# Substitutions in an antibody Fv designed against flagellar protein FlbD

The target was flagellar protein FlbD from Eubacteriales.

Target sequence: MIKLTRINKVEKFWVNENQIEFMEETPDTILSMVTGKKIAVAESAEEIAELIRRVQRAVLVTRAENGEVVFPH

Starting Fv, numbered sequentially along each chain: VH: QVQLVQSGAEVKKPGASVKVSCKASGYDFELYYLHWVRQAPGQGLEWMGETALFFGLTTYNEKFKGKATMTRDTSTSTAYMELSSLRSEDTAVYYCTIEDPRLEALAYWGQGTLVTVSS VL: DIVMTQTPLSLSVTPGQPASISCRSSQSLDDEDNPIALEWYLQKPGQSPKLLIYKVSNRFSGVPDRFSGSGSGTDFTLKISRVEAEDVGVYYCFQSKYIQSTFGQGTKLEIK

Predicted structure:
Amino acid sequence: MIKLTRINKVEKFWVNENQIEFMEETPDTILSMVTGKKIAVAESAEEIAELIRRVQRAVLVTRAENGEVVFPH
Amino acid sequence: QVQLVQSGAEVKKPGASVKVSCKASGYDFELYYLHWVRQAPGQGLEWMGETALFFGLTTYNEKFKGKATMTRDTSTSTAYMELSSLRSEDTAVYYCTIEDPRLEALAYWGQGTLVTVSS
Amino acid sequence: DIVMTQTPLSLSVTPGQPASISCRSSQSLDDEDNPIALEWYLQKPGQSPKLLIYKVSNRFSGVPDRFSGSGSGTDFTLKISRVEAEDVGVYYCFQSKYIQSTFGQGTKLEIK
Repeated sequence: MIKLTRINKVEKFWVNENQIEFMEETPDTILSMVTGKKIAVAESAEEIAELIRRVQRAVLVTRAENGEVVFPH
Repeated sequence: QVQLVQSGAEVKKPGASVKVSCKASGYDFELYYLHWVRQAPGQGLEWMGETALFFGLTTYNEKFKGKATMTRDTSTSTAYMELSSLRSEDTAVYYCTIEDPRLEALAYWGQGTLVTVSS
Repeated sequence: DIVMTQTPLSLSVTPGQPASISCRSSQSLDDEDNPIALEWYLQKPGQSPKLLIYKVSNRFSGVPDRFSGSGSGTDFTLKISRVEAEDVGVYYCFQSKYIQSTFGQGTKLEIK
């Protein structure tokens, strides 16, 4: 889960990064969820993508250390 | 396990400033969200602000804008809070606490730093 | 700003008796996309606060099952089915739905 700021800048919310299908900036960052829902956020798409990569890497490293997943070549 | 160790108690005169540190140990510092909470003597908890550690972005409680400055140093896994223009009502224990993305709640707390402002 | 109002502010309980603490928000904490961001914290005498309950009703690791949380909208409740001596301290509710996150004023639990 990552915490982002709704575009109104009054509310924060948690999003499951595994359920983000794609992101667009026009000019606001819009998250398209696999459910079909669209969510406008204050953070930039590039920074969100970088955070998602960092979180996913951390998960994969933990699973490999526990013997659950073999890393592909 | 995430552990938070704060800098030691401070005694300051009115008008001075103080910088409290909060060093995190454990998993990936930047993936967390760090909050500062104050507790004046005999009083309740008061939320001061939050740093999204990956972005380096801080959201302040409006009451503390201009009073508090919250920063972080990812290379040392340390968050800082500086209080300026100290007054006697700034006497309090200051906690750092980390919001765990798995719980979406303040799961880890520092031991607190007492800042005493006296003339 | 959103105000979190706790009642009672002080509670004196005989060991083994139940306790109930109310937390009321000035605005709804209901969220379309997320579980309700409402937590309960306990600060025992001389200690840092500790997480008890998150997302209204989920017990944090190591929290006894005599603690339960419930509520929605603006009204939330922490219940202790049988109070023990170790439960002494100040209980705080906290909301983080809004950017201006807020604690309740606290409820002091004492043993009589």

All structures and changes in binding were predicted by computer for each variant, not measured.

## Round 1: VH E104R

VH E104R scored far below the starting design, which remained the running best. The original glutamate, in CDR-H3, packed against Trp14 on a strand of the target. The variant could not be placed with confidence, leaving the arginine's contacts unknown. A longer, positively charged side chain may have fitted poorly beside Trp14, in a region that also carried the target's Lys3 and Lys12.

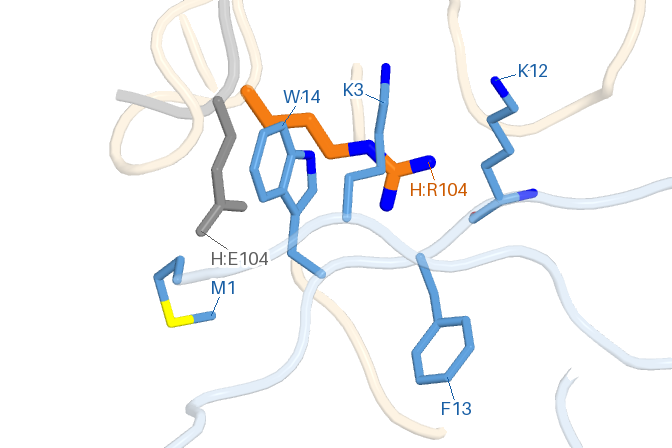
VH E104R is overlaid on the earlier pose near target Lys3, Lys12 and Trp14, with the old side chain in gray, the new one in orange and target residues in blue. Each close-up shows one of several predicted models, with close polar atoms joined by dashes; some don't hold up in repeat predictions, and the text doesn't count them.

## Round 2: VH Y33D

With VH Y33D, the design fell far below the running best. The tyrosine, in CDR-H1, had hydrogen-bonded to the backbone of target Lys3 while packing against both that residue and Trp14. No reliable binding geometry emerged for the variant. Although aspartate could in principle pair with a lysine, it was probably too short to reach the same backbone group, and it offered no ring for packing.

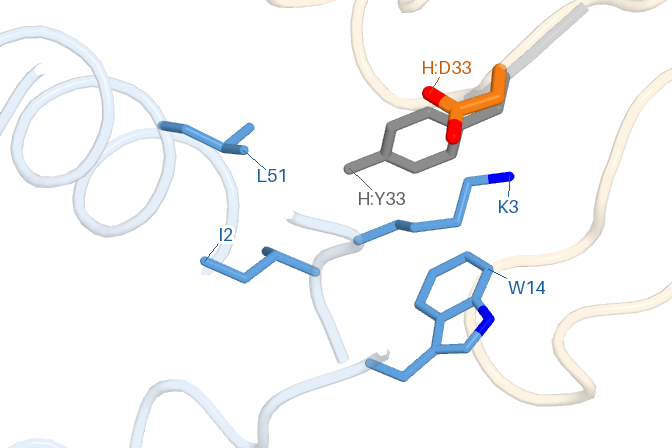
VH Y33D is superimposed on the earlier pose, with target Ile2, Lys3, Trp14 and Leu51.

## Round 3: VH Y33L

The substitution VH Y33L scored below the running best, though less severely than aspartate had. Its placement was also uncertain. Leucine retained hydrophobic bulk that might have replaced some of the tyrosine's packing on target Lys3 and Trp14, but its side chain could not form a hydrogen bond. The two rounds suggested that this site favored a large ring and a polar tip together.

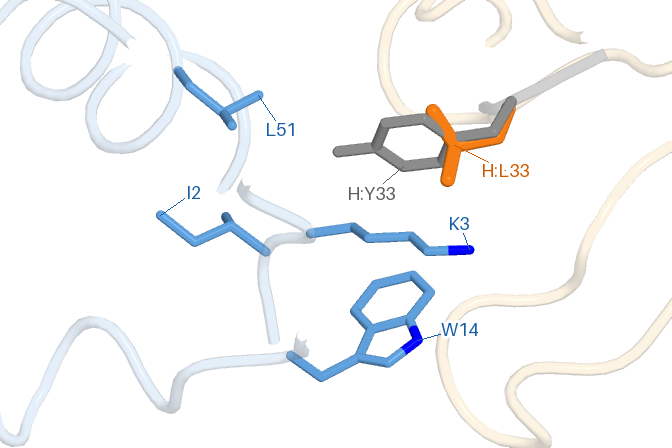
VH Y33L is shown with target Ile2, Lys3, Trp14 and Leu51.

## Round 4: VL Y98P

VL Y98P left the design far below the running best. This CDR-L3 tyrosine had packed on target Glu11, and the model found no dependable pose without it. Its neighbors VL Lys97 and VL Ile99 had made backbone hydrogen bonds to target Lys12 and Val10, respectively. Losing the tyrosine side chain may have unsettled this stretch, and proline's restricted backbone could have added strain.

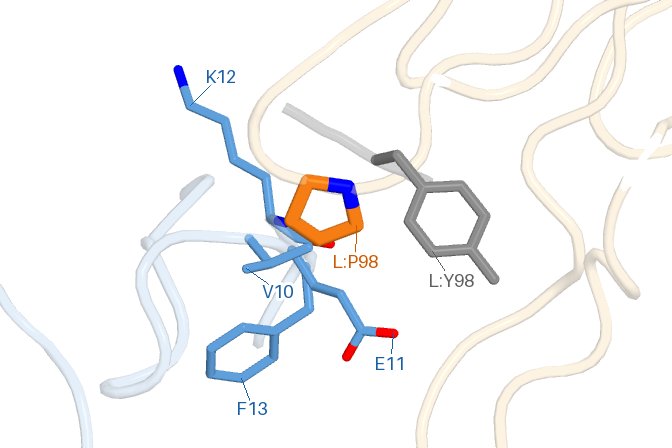
VL Y98P is laid onto the earlier pose beside target Val10, Glu11, Lys12 and Phe13.

## Round 5: VH D28G, VH F54Y and VL N34L

Together, VH D28G, VH F54Y and VL N34L scored below the running best. In CDR-H1, VH Asp28 had formed a salt bridge with target Arg54. In CDR-H2, VH Phe54 had rested on the target's helical residues Glu50, Leu51 and Arg54. In CDR-L1, VL Asn34 had packed on target Phe13 and Trp14 and hydrogen-bonded to the Trp14 backbone.

The new contacts could not be established. Glycine could not keep the salt bridge, leucine could not keep a side-chain hydrogen bond, and tyrosine added a hydroxyl to a packing residue. Any of these could have contributed.

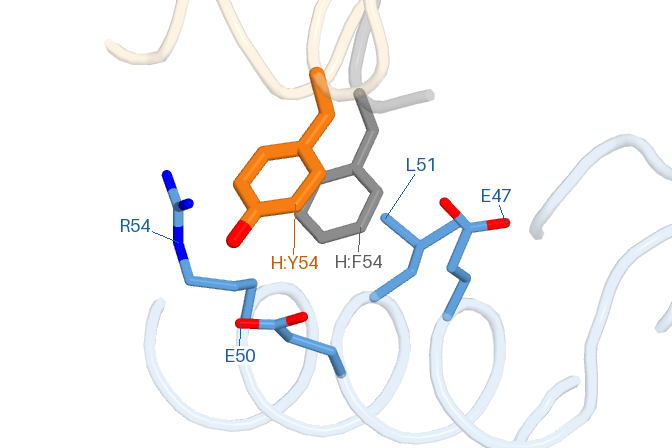
VH F54Y is overlaid on the earlier pose, with target Glu47, Glu50, Leu51 and Arg54.

## Round 6: VH L31V, VH Y33F and VH T59P

The combination of VH L31V, Y33F and T59P came out far below the running best. VH Leu31, in CDR-H1, had packed on target Arg54 and Val55, whereas VH Thr59, in CDR-H2, had only grazed target Lys12. The predicted complex was too uncertain to interpret. Phenylalanine lacked the hydroxyl with which VH Tyr33 could bond to the target's Lys3 backbone, so the result was consistent with rounds 2 and 3. However, valine's shorter reach or proline's effect on the backbone could also have been responsible.

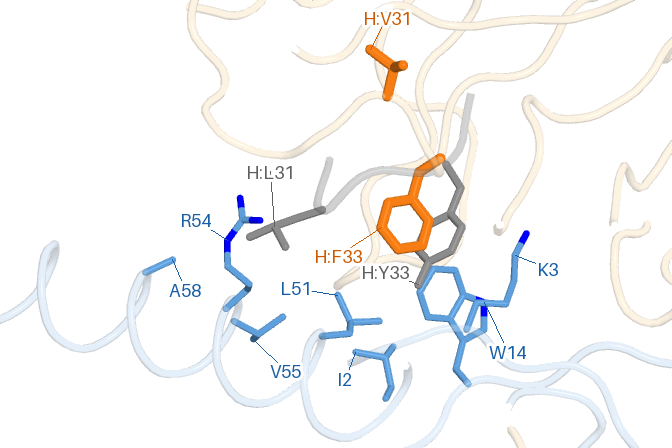
VH Y33F and L31V are superimposed on the earlier pose among target Lys3, Trp14, Arg54 and Val55.

## Round 7: VL Y98G

VL Y98G also scored far below the running best. Glycine removed the side chain that had packed on target Glu11, and the variant had no trustworthy pose. Because flexible glycine and rigid proline both fared badly, the loss of the tyrosine itself was a more likely common cause than backbone stiffness.

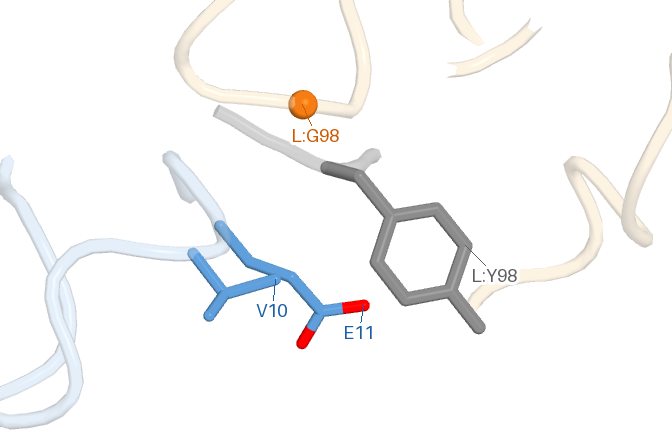
VL Y98G is shown beside target Val10 and Glu11.

## Round 8: VH F54Y, VH E104Q and VL N34E

A variant carrying VH F54Y, VH E104Q and VL N34E scored below the running best. The substitutions affected the packing of VH Phe54 on the target helix and two contacts with target Trp14, those of VH Glu104 and VL Asn34. What replaced these contacts was unresolved. Glutamine removed a negative charge, while glutamate introduced one and lacked asparagine's ability to donate a hydrogen bond. VH F54Y had also appeared in round 5, but neither round isolated its effect.

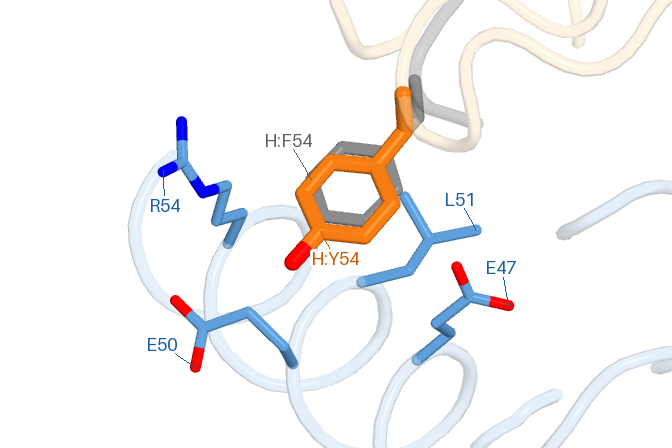
VH F54Y is shown with target Glu47, Glu50, Leu51 and Arg54.

## Round 9: VH F54Q

On its own, VH F54Q placed the design below the running best. The glutamine still packed on target Leu51 and Arg54 but lacked the phenylalanine's contact with target Glu50. Elsewhere, VH Leu31 gained packing on target Ala58 and VL Ser101 gained a hydrogen bond to target Lys12, while VH Glu50 stopped packing on that lysine. A polar amide may have been a poor match for the nonpolar surface formed by the target's Leu51 and the carbon chain of its Arg54.

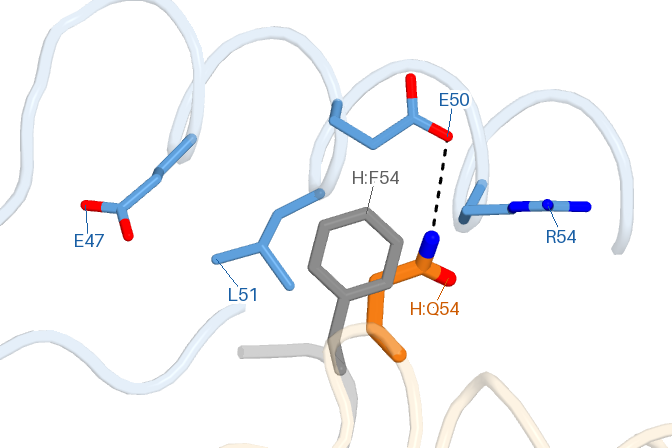
VH F54Q is shown against target Glu47, Glu50, Leu51 and Arg54.

## Round 10: VH L31F, VL E32D and VL Y98I

When VH L31F, VL E32D and VL Y98I were combined, the design scored below the running best. Previously, VH Leu31 had packed on target Arg54 and Val55, VL Glu32 in CDR-L1 had lightly touched target Lys37, and VL Tyr98 had packed on target Glu11. The model did not settle on a convincing arrangement for the variant. Removing the tyrosine was a plausible cause given rounds 4 and 7, but its effect could not be separated from those of the bulkier phenylalanine and the shorter aspartate.

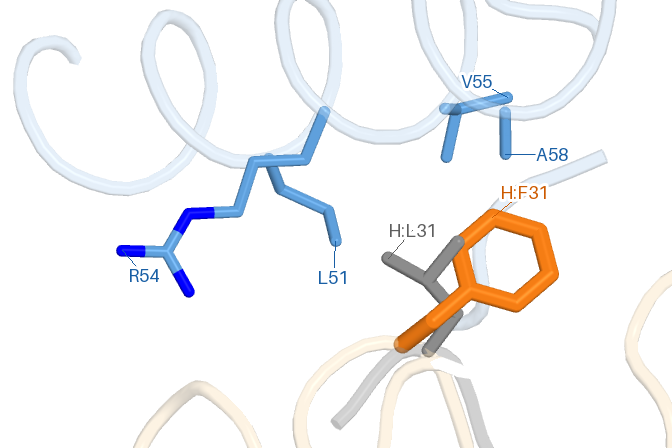
VH L31F is shown with target Leu51, Arg54, Val55 and Ala58.

## Round 11: VH A52N, VH F54V and VH F55L

The CDR-H2 substitutions VH A52N, F54V and F55L scored above the running best, and all three were carried forward. VH Ala52 had made no consistent target contact, and the asparagine only brushed target Leu51. VH Val54 packed on target Leu51 and Arg54, without the phenylalanine's contact with target Glu50. VH Phe55 had packed on target Glu43, Glu47 and Leu51, whereas the leucine covered target Glu47, Glu50 and Leu51.

Smaller aliphatic side chains may have let the loop sit more comfortably on the helix, although no single substitution could be credited. VH Leu31 also gained packing on target Ala58, and VH Glu50 lost its packing on target Lys12. Both shifts had occurred in round 9 as well, so they did not by themselves explain the improvement.

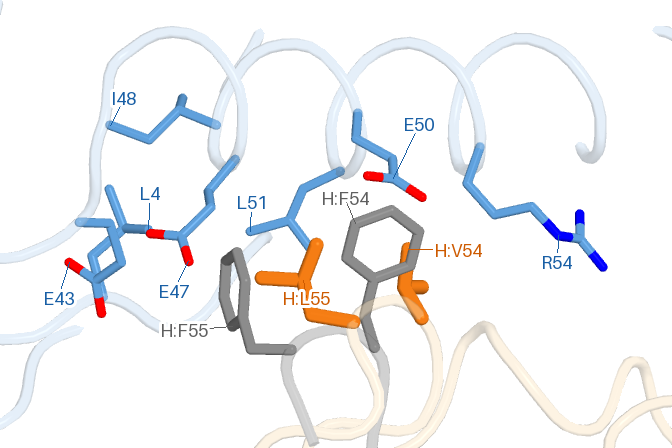
VH F55L and F54V are shown with target Glu43, Glu47, Glu50, Leu51 and Arg54.

## Round 12: VL Y98F

VL Y98F scored far below the new running best, in which the tyrosine packed on target Val10 and Glu11. The variant's binding geometry was uncertain. Since phenylalanine differed only by the missing hydroxyl, an aromatic ring alone appeared insufficient. No hydrogen bond from that hydroxyl to the target had been identified, so the contacts did not explain the size of the drop.

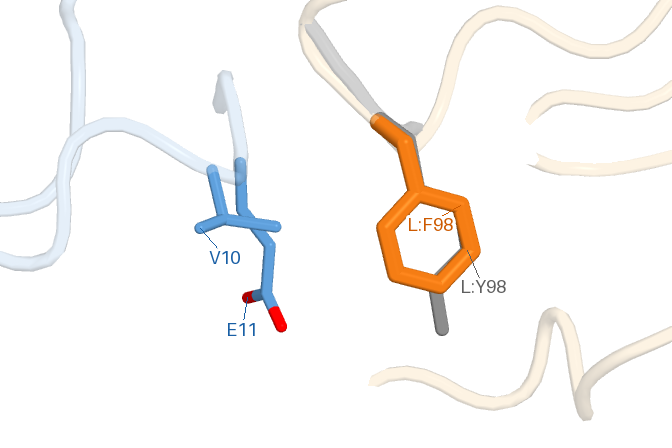
VL Y98F is laid onto the earlier pose next to target Val10 and Glu11.

## Round 13: VH L57K

VH L57K lifted the design above the running best and was retained. The CDR-H2 leucine had made only marginal contact with Glu47 on the target helix. Lysine both packed against that glutamate and formed a salt bridge with it, probably because its long carbon chain could lie along the residue and bring a positive charge within reach.

Other contacts shifted too. VL Ile99 gained packing on target Thr5 and lost it on target Lys12, while VL Ser101 replaced VH Thr59 as a hydrogen-bond partner of that lysine. The new charge pair was the most direct explanation for the predicted gain.

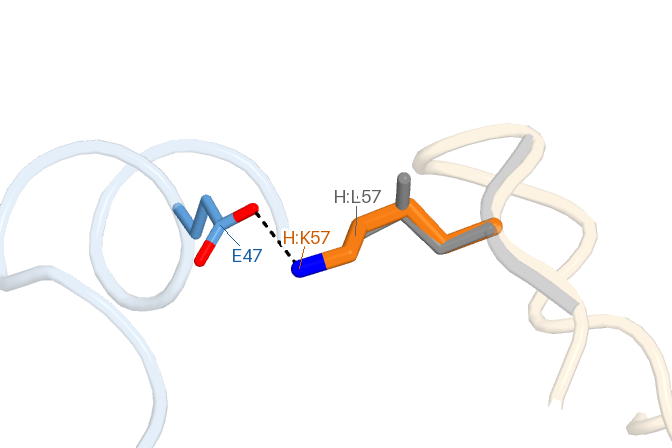
VH L57K is shown with target Glu47.

## Round 14: VH V54H, VH E104M and VL I99E

Introducing VH V54H, VH E104M and VL I99E sent the design far below the running best. In that design, VH Val54 packed on target Glu50, Leu51 and Arg54, and VH Glu104 on target Trp14. VL Ile99 packed on target Thr5, Lys9, Val10 and Glu11 and shared a backbone hydrogen bond with Val10.

No credible pose was obtained for the variant. Glutamate in place of isoleucine may have weakened packing and been repelled by target Glu11. The more polar histidine and the loss of charge at VH position 104 were also possible causes.

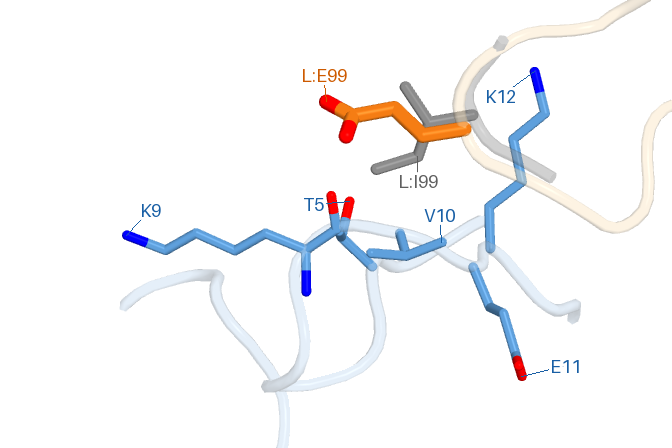
VL I99E is overlaid on the earlier pose among target Thr5, Lys9, Val10, Glu11 and Lys12.

## Round 15: VL D33N

Finally, VL D33N scored far below the running best and was not kept. The CDR-L1 aspartate had formed salt bridges with target Arg6 and Lys37. Asparagine packed on Lys37 and hydrogen-bonded to it, but both salt bridges disappeared, as did the one between VL Lys97 and target Glu11. Because the two side chains were nearly the same size, the result pointed to the negative charge as the important feature.

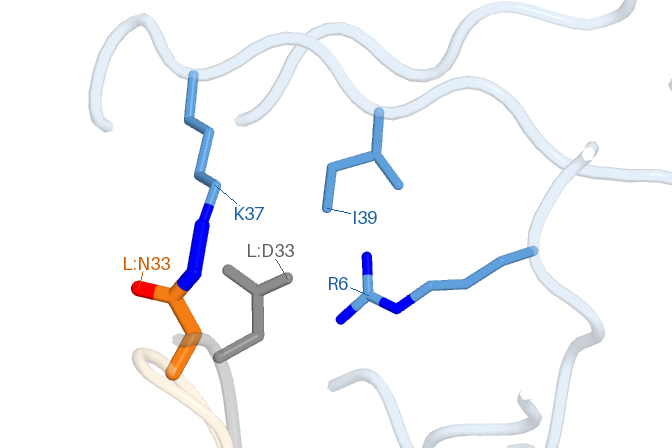
VL D33N is shown with target Arg6, Lys37 and Ile39.

## The final design

The best design overall came from round 13 and carried VH A52N, F54V, F55L and L57K, with VL unchanged. It scored far above the starting design, and its interface was predicted with moderate confidence.

Final Fv: VH: QVQLVQSGAEVKKPGASVKVSCKASGYDFELYYLHWVRQAPGQGLEWMGETNLVLGKTTYNEKFKGKATMTRDTSTSTAYMELSSLRSEDTAVYYCTIEDPRLEALAYWGQGTLVTVSS VL: DIVMTQTPLSLSVTPGQPASISCRSSQSLDDEDNPIALEWYLQKPGQSPKLLIYKVSNRFSGVPDRFSGSGSGTDFTLKISRVEAEDVGVYYCFQSKYIQSTFGQGTKLEIK

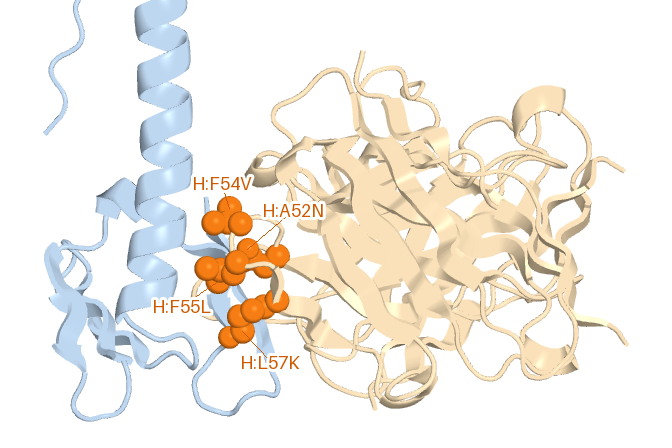
The final complex is shown with the target in pale blue, the binder in pale orange and the side chains that differ from the start as orange spheres.

## What the predictions favored against FlbD

On the target helix, the predictions favored modest aliphatic side chains around Leu51, supplied by VH Val54 and VH Leu55, although these were introduced only together with VH Asn52. VH Leu31 extended the packing to target Val55 and Ala58. Complementary charges flanked this patch, with VH Lys57 at target Glu47 and VH Asp28 and VH Glu30 at target Arg54.

On the strands and adjoining loops, the predictions favored tyrosine at VH 33, against target Lys3 and Trp14, and at VL 98, against target Val10 and Glu11. They also favored a negative charge at VL 33, between target Arg6 and Lys37. The modelled interface further included acidic VH Glu50 and VH Glu99 at target Lys3, packing on target Trp14 by VH Pro101, VH Glu104 and VL Asn34, and backbone pairing by VL Lys97 and VL Ile99.

The changes most clearly disfavored in the predictions were replacing either tyrosine, neutralizing VL Asp33, placing arginine at VH 104 and, less severely, placing glutamine at VH 54.